# Fitting a helical minibinder to ribosome-binding factor A

The target is ribosome-binding factor A from a Rhodothermaceae bacterium, a protein that helps the small ribosomal subunit mature.

Target sequence: MSVRTQRVAKLMHREIAGILAREFPDKSMVTVIGARVTRDLSIAYVDVSILVDSTEERQDIFDTLVEHSAAIRKLLAQRIRHQMRAVPSIRFSLDNSQETGRKIDLLLDRIKEQKNNK

Starting minibinder, 67 residues: HFSLFFFFLRRLFELRLRRIKREKGDKGKLTEKTIERLLKELERVYEKGGREASLRYKERILKEVSQ

Modelled complex:
Amino acid sequence: MSVRTQRVAKLMHREIAGILAREFPDKSMVTVIGARVTRDLSIAYVDVSILVDSTEERQDIFDTLVEHSAAIRKLLAQRIRHQMRAVPSIRFSLDNSQETGRKIDLLLDRIKEQKNNK
Amino acid sequence: HFSLFFFFLRRLFELRLRRIKREKGDKGKLTEKTIERLLKELERVYEKGGREASLRYKERILKEVSQ
Repeated sequence: MSVRTQRVAKLMHREIAGILAREFPDKSMVTVIGARVTRDLSIAYVDVSILVDSTEERQDIFDTLVEHSAAIRKLLAQRIRHQMRAVPSIRFSLDNSQETGRKIDLLLDRIKEQKNNK
Repeated sequence: HFSLFFFFLRRLFELRLRRIKREKGDKGKLTEKTIERLLKELERVYEKGGREASLRYKERILKEVSQ
């Protein structure tokens, strides 16, 4: 990854995180985990984590975020118009690492239980 | 005509109301009609008082319906 694409990815991460923090009513609900950009700077891939108790609510909030990605891009353009002539399209991905960690913990608990029974 | 903030606020409020409705079941007073009326009132509060008023309204109602 080039120095330019690394610099743009960091800019995307920072600015999109700021937009989401301002526009979501709960500041901690949505966290930008990472951002990367295509070499031609046309697309920004943005990974988010959504901190809610329910998988159904997490997916619903994510779908709402995706539905409004064009509006988020407009806000991004307003913030960075001095730094970039063209603003990347935003593609969001939902990070489920918290759910994966719970599955691993449950598996480890089952292995521990089986070991005790042998 | 409505800001991105309001769309996220409205959706979050709706999700929380429906969670409470599900948890209280038939014993609660929180019906689908009541949820729709609360969402419409949130819109009016936002139009008159902006972000701050709408956040206070949401928190007040969620407290009341959770009791």

The target site combines a helix ending at R22 and E23, a loop carrying F24, P25 and D26, and a helical stretch from E56 to L75.

Every structure and effect described here is predicted, and none comes from measurement. Each mutant is compared with the parent sequence, meaning the best design so far, and mutations always belong to the binder.

## Helix 1 and the target loop

What does F5L+F8L do?

Prediction: The mutant ranks far lower. In the parent, binder F5 lies against target E23 and P25, while F8 touches target E23, F24, T64 and L65. The leucine version has no reliable placement, suggesting that hydrophobicity alone cannot replace at least one ring.

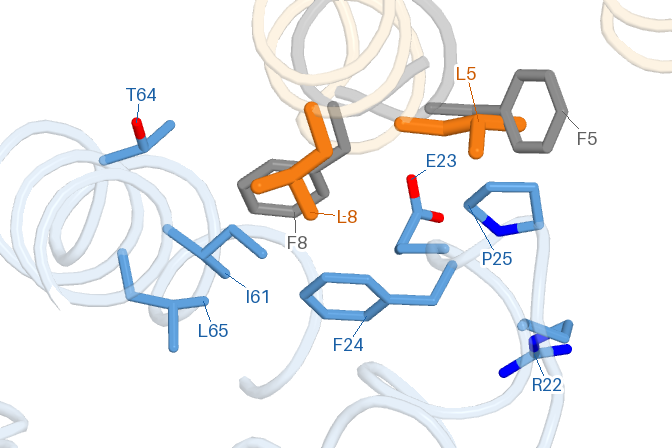
F5L and F8L near target E23, F24, P25 and T64, with old side chains gray, new ones orange and target residues blue. The close-ups each come from a single predicted structure, whose polar contacts are dashed; some don't hold up in repeat predictions, and the text doesn't count them.

How does F8K+L9W fare?

Prediction: The modelled interaction gets much weaker, and the binder's position becomes uncertain. Lysine brings charge to the largely nonpolar surroundings of binder F8, while tryptophan adds bulk where L9 meets target P25. Either could be responsible.

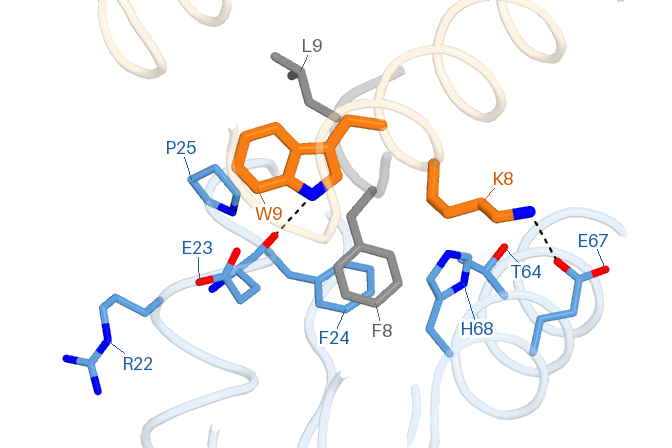
F8K and L9W with target E23, F24, P25 and H68.

## Around target P25 and D26

What happens with R16Q+L55G?

Prediction: The rank is about the same, and the parent stays. Binder R16 only grazes target D26 and M29, and L55, on helix 3, rests on target P25. Neither replacement keeps a steady contact, so these contacts seem dispensable here.

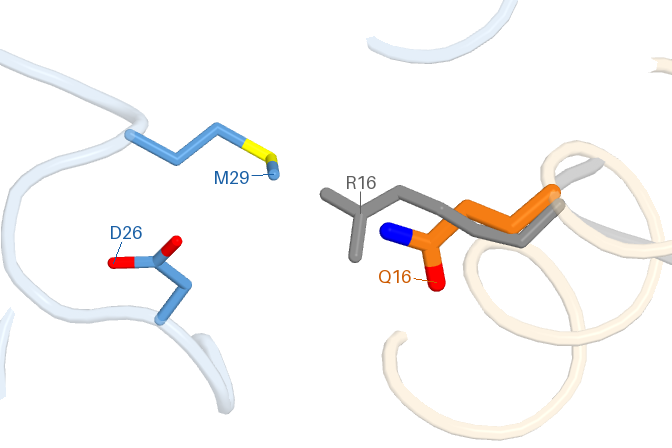
R16Q beside target D26 and M29.

What about K58R?

Prediction: It is predicted to strengthen binding, and K58R enters the parent sequence. The lysine on helix 3 has no stable target partner, but arginine forms a salt bridge with target D26, perhaps because its broad charged tip reaches the carboxylate more easily. Binder R16 also gains a bridge to D26, and binder L12 now touches target F24.

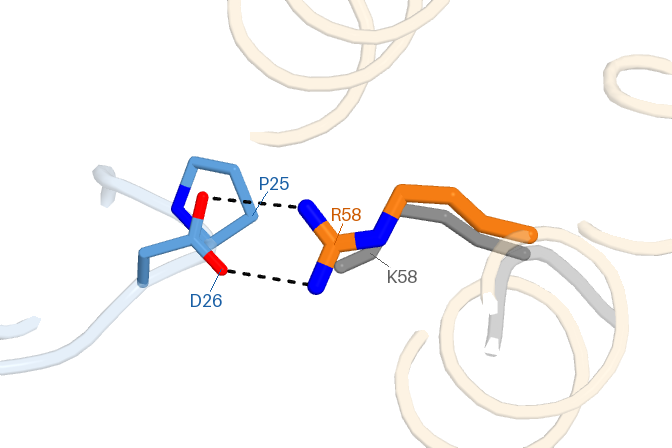
K58R beside target P25 and D26.

## The hydrophobic face of helix 1

Where does F5M+L15F land?

Prediction: It ranks far worse, with no dependable docking. Methionine removes the flat ring lying along target E23, F24 and P25, while phenylalanine enlarges the side chain against target D60. The two effects cannot be separated.

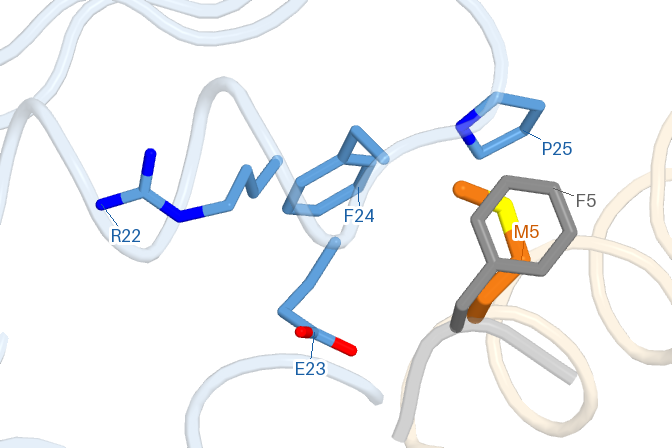
F5M with target R22, E23, F24 and P25.

What follows from L4I+L9K?

Prediction: The predicted effect is strongly negative, and no clear binding mode emerges. Binder L4 normally sits against target E23, H68 and I72, and L9 against target P25. Isoleucine branches closer to the backbone and may fit poorly, or lysine may spoil the nonpolar proline contact.

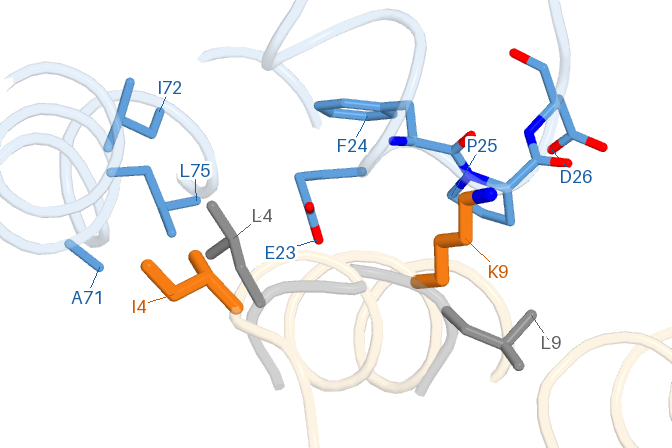
L4I and L9K, overlaid on the parent's pose, near target E23, P25 and I72.

How does L12G+R51A compare?

Prediction: This mutant ranks much lower and cannot be placed reliably. Glycine removes the side chain touching target F24, P25, M29 and I61, and may loosen the helix. Alanine cannot make binder R51's salt bridge to target E23 or its hydrogen bond to the target R22 backbone.

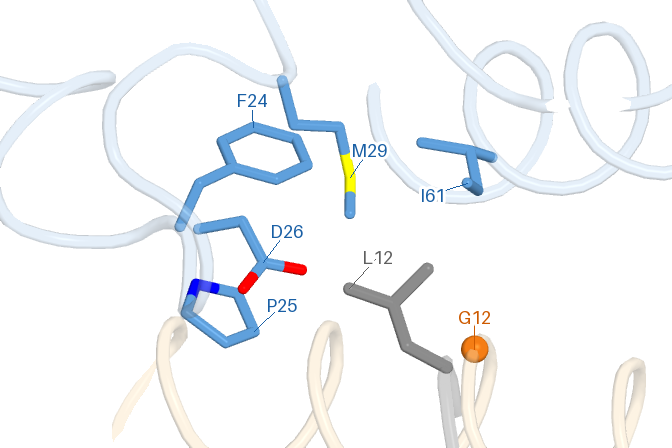
L12G with target F24, P25, M29 and I61.

What does F8N do alone?

Prediction: It is predicted to weaken binding. Asparagine still touches target F24 and hydrogen-bonds to the target E23 backbone, but loses the ring's contacts with target T64, L65 and H68. Binder L12 also loses target F24, and binder R16 its bridge to target D26. A hydrogen bond apparently cannot repay the lost packing.

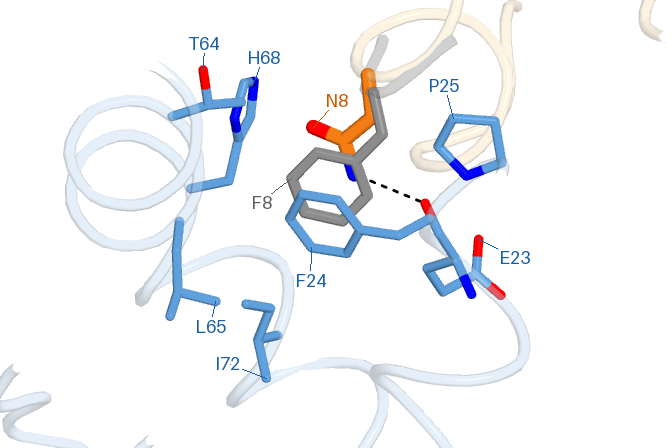
F8N among target E23, F24, T64, L65 and H68.

## The acidic rim and the proline beside it

What is the effect of R16K+R58I?

Prediction: The modelled interaction gets far weaker. Both binder arginines bridge to target D26, and R16 also reaches target E57. Neither replacement holds a steady contact, although lysine keeps the charge. Losing these bridges is the likely cost, with each mutation's share unknown.

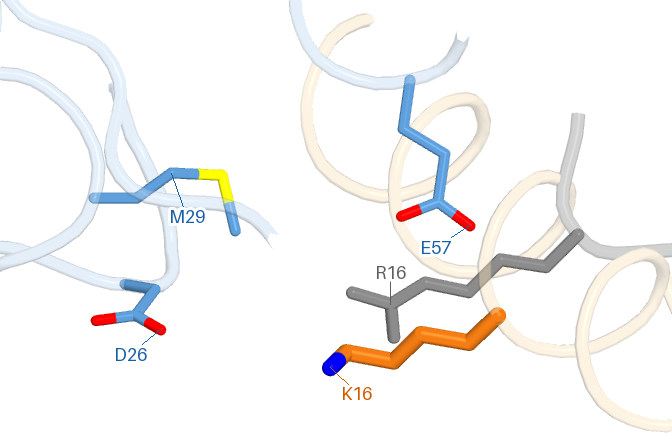
R16K with target D26, M29 and E57.

How does F8E+L15K rank?

Prediction: It ranks far lower, leaving the docking unresolved. Glutamate would put a negative charge in the ring's nonpolar seat, near acidic target E23. That seems more damaging than a lysine beside target D60, though this pair cannot establish it.

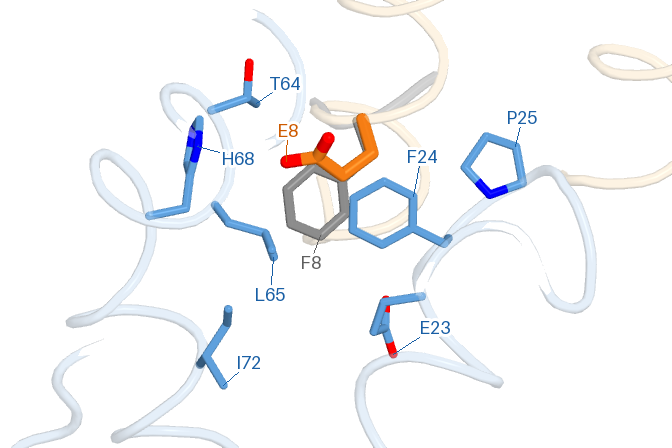
F8E, overlaid on the parent's pose, among target E23, F24, L65 and H68.

And L9Y+R22E?

Prediction: The pair is predicted to weaken binding greatly, and no trustworthy placement remains. Tyrosine may be too bulky against target P25. Binder R22 forms a salt bridge with target E56, so reversing its charge could turn attraction into repulsion.

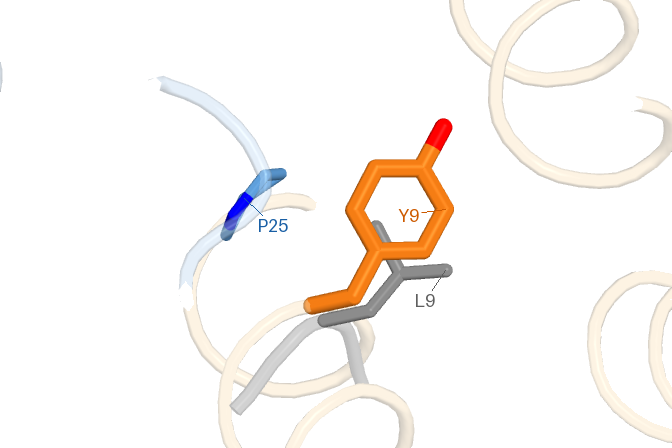
L9Y beside target P25.

What does L55V change?

Prediction: The predicted effect is roughly neutral, and the parent keeps leucine. The shorter valine loses steady contact with target P25, while binder L15 picks up target I61. As with glycine earlier, losing this proline contact appears to cost little.

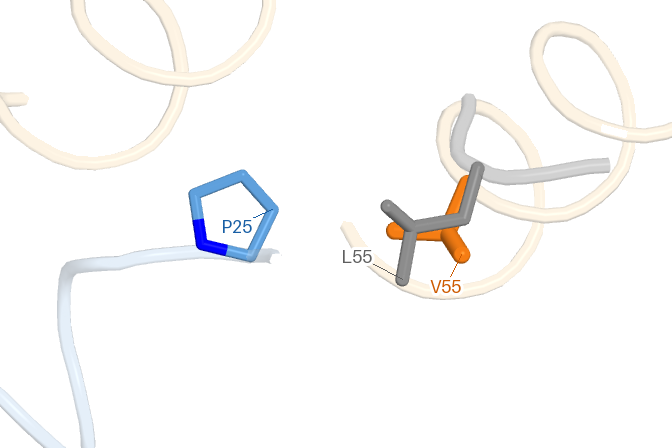
L55V beside target P25.

## Around target H68 and E23

How does F7R+K48R fare?

Prediction: It ranks higher, and both mutations carry forward. Binder R7 lies against target H68 as the phenylalanine did, while position 48, on helix 2, has no steady target contact before or after. Binder F8 gains target P25 and I72, and binder R11 bridges to target E67. The benefit may come from this adjusted fit, but neither mutation can be credited alone.

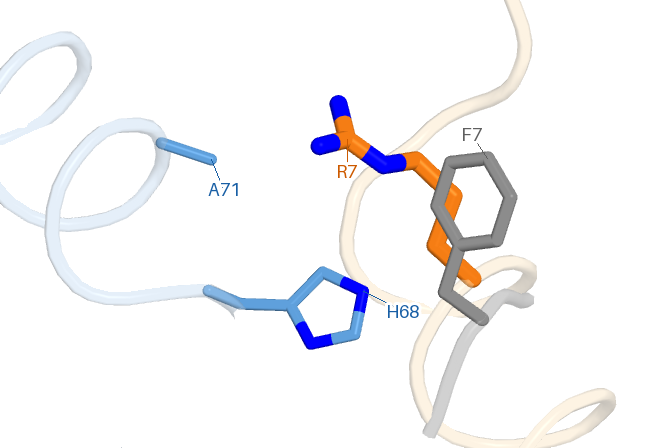
F7R with target H68 and A71.

What comes of F5L+L55I?

Prediction: The predicted effect is large and negative, with no settled binding mode. Binder L55 only brushes target P25 and has tolerated other replacements. Suspicion therefore falls on losing the F5 ring against target E23 and P25.

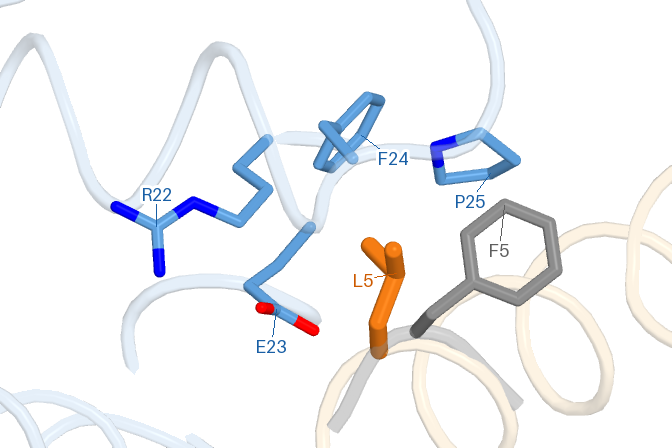
F5L, overlaid on the parent's pose, with target E23, F24 and P25.

What about F5Q alone?

Prediction: The mutant ranks worse. Glutamine keeps the packing and backbone hydrogen bond with target E23 and adds a bond to the target R22 backbone, but loses target P25. Binder F8 also loses target P25 and L65. New contacts from binder L4 to target A71 and from binder R51 to the target F24 backbone apparently fail to compensate.

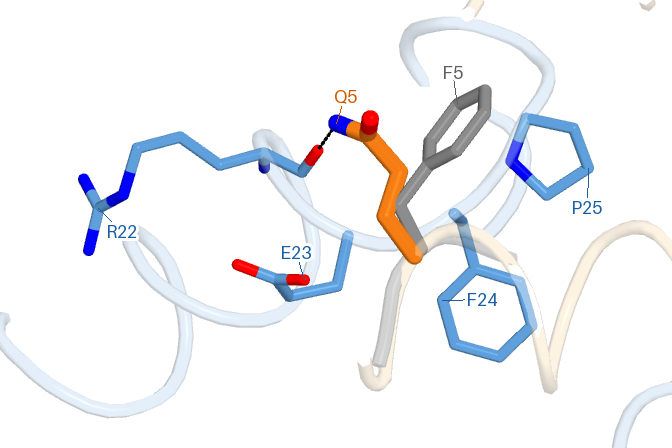
F5Q with target R22, E23, F24 and P25.

Where does L9R+R51K land?

Prediction: The modelled interaction gets much weaker. Binder R9 gains a salt bridge with target D26, but K51 merely touches target P25, giving up arginine's polar links to target R22 and E23. Binder L4, R7 and F8 lose target I72, H68 and E23, respectively, suggesting that helix 1 sits less snugly.

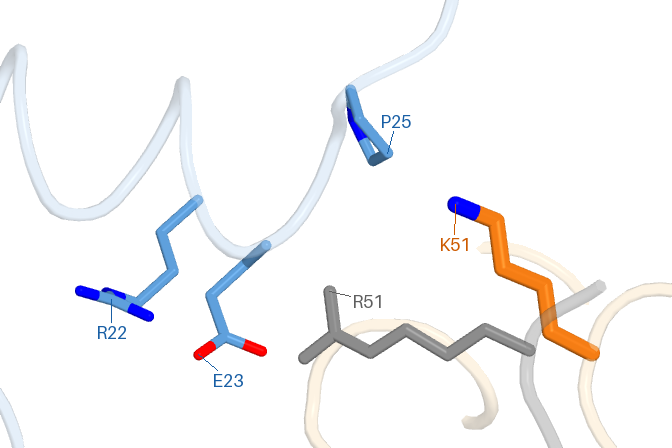
R51K with target R22, E23 and P25.

## The binder's outer surface and the target's D60 helix

What does K27R+T34E do?

Prediction: The rank is essentially unchanged, and neither mutation is kept. Binder position 27, in a loop, and position 34, on helix 2, make no lasting target contact in either version.

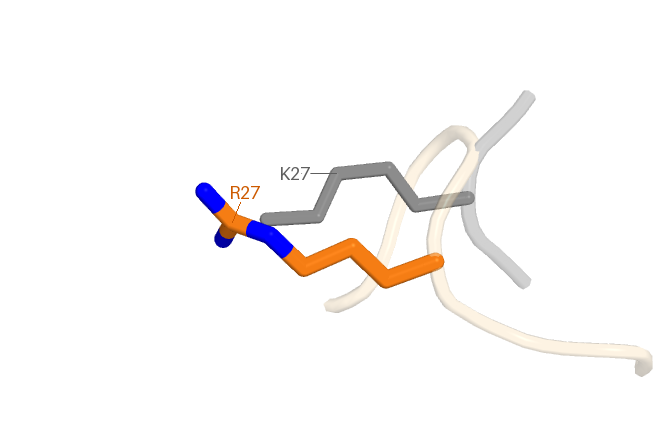
K27R, with no target residue close enough to draw.

How does L15K+S54A compare?

Prediction: It ranks better and becomes the parent sequence. Binder K15 still lies against target D60 and adds a salt bridge to target E67, while binder position 54 has no steady target contact either way. Lysine plausibly suits this acidic patch, although S54A may contribute. The gain comes despite binder E23 approaching the like-charged target E56, and it points to F8E as the problem in F8E+L15K.

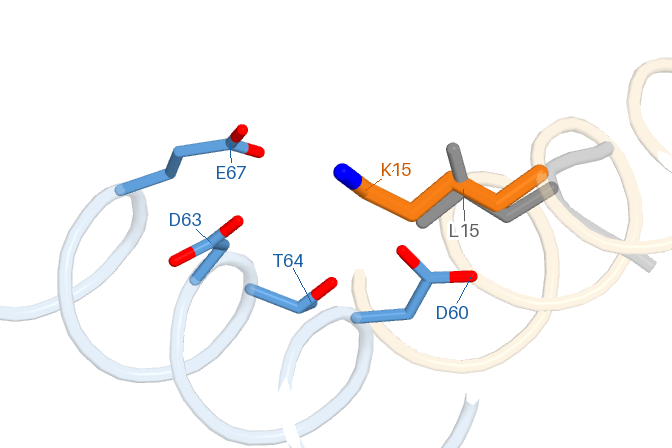
L15K with target D60, D63, T64 and E67.

## The whole interface

The best design carries F7R+L15K+K48R+S54A+K58R. It ranks far higher than the start, and its interface is predicted with confidence.

Final sequence: HFSLFFRFLRRLFEKRLRRIKREKGDKGKLTEKTIERLLKELERVYERGGREAALRYRERILKEVSQ

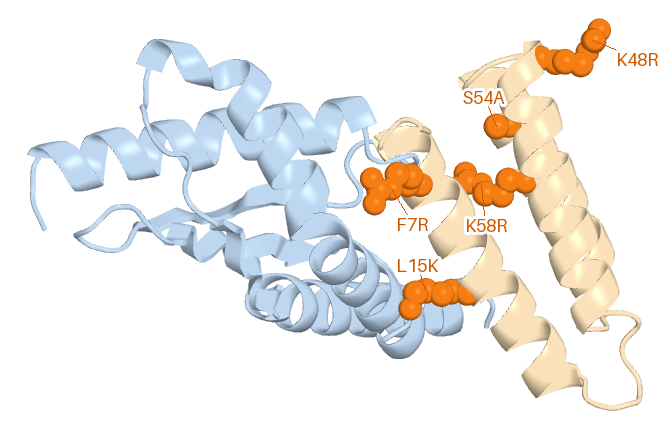
The final complex, with the target pale blue, the binder pale orange and side chains that differ from the start as orange spheres.

The predictions favor a hydrophobic center on binder helix 1. Phenylalanine at position 8 spans the target's loop and helices, from F24 and P25 to L65 and I72, while phenylalanine at position 5 covers target E23 and P25. Binder leucines 4, 9 and 12 complete this face, though their importance is inferred only from double mutants.

Around that center, the predictions favor long, positively charged side chains facing the target's acids. Binder R58 pairs with target D26, R51 with target E23, R11 and K15 with target E67, and R19 with target E56 and D60. Binder position 7 accepts arginine against target H68, and positions 27, 34 and 55 appear more forgiving.

The changes to avoid, by these predictions, are replacing the rings at binder positions 5 and 8 and, less certainly, adding bulk or charge at position 9, reshaping the leucines at 4 and 12, or removing arginines that reach the acidic rim.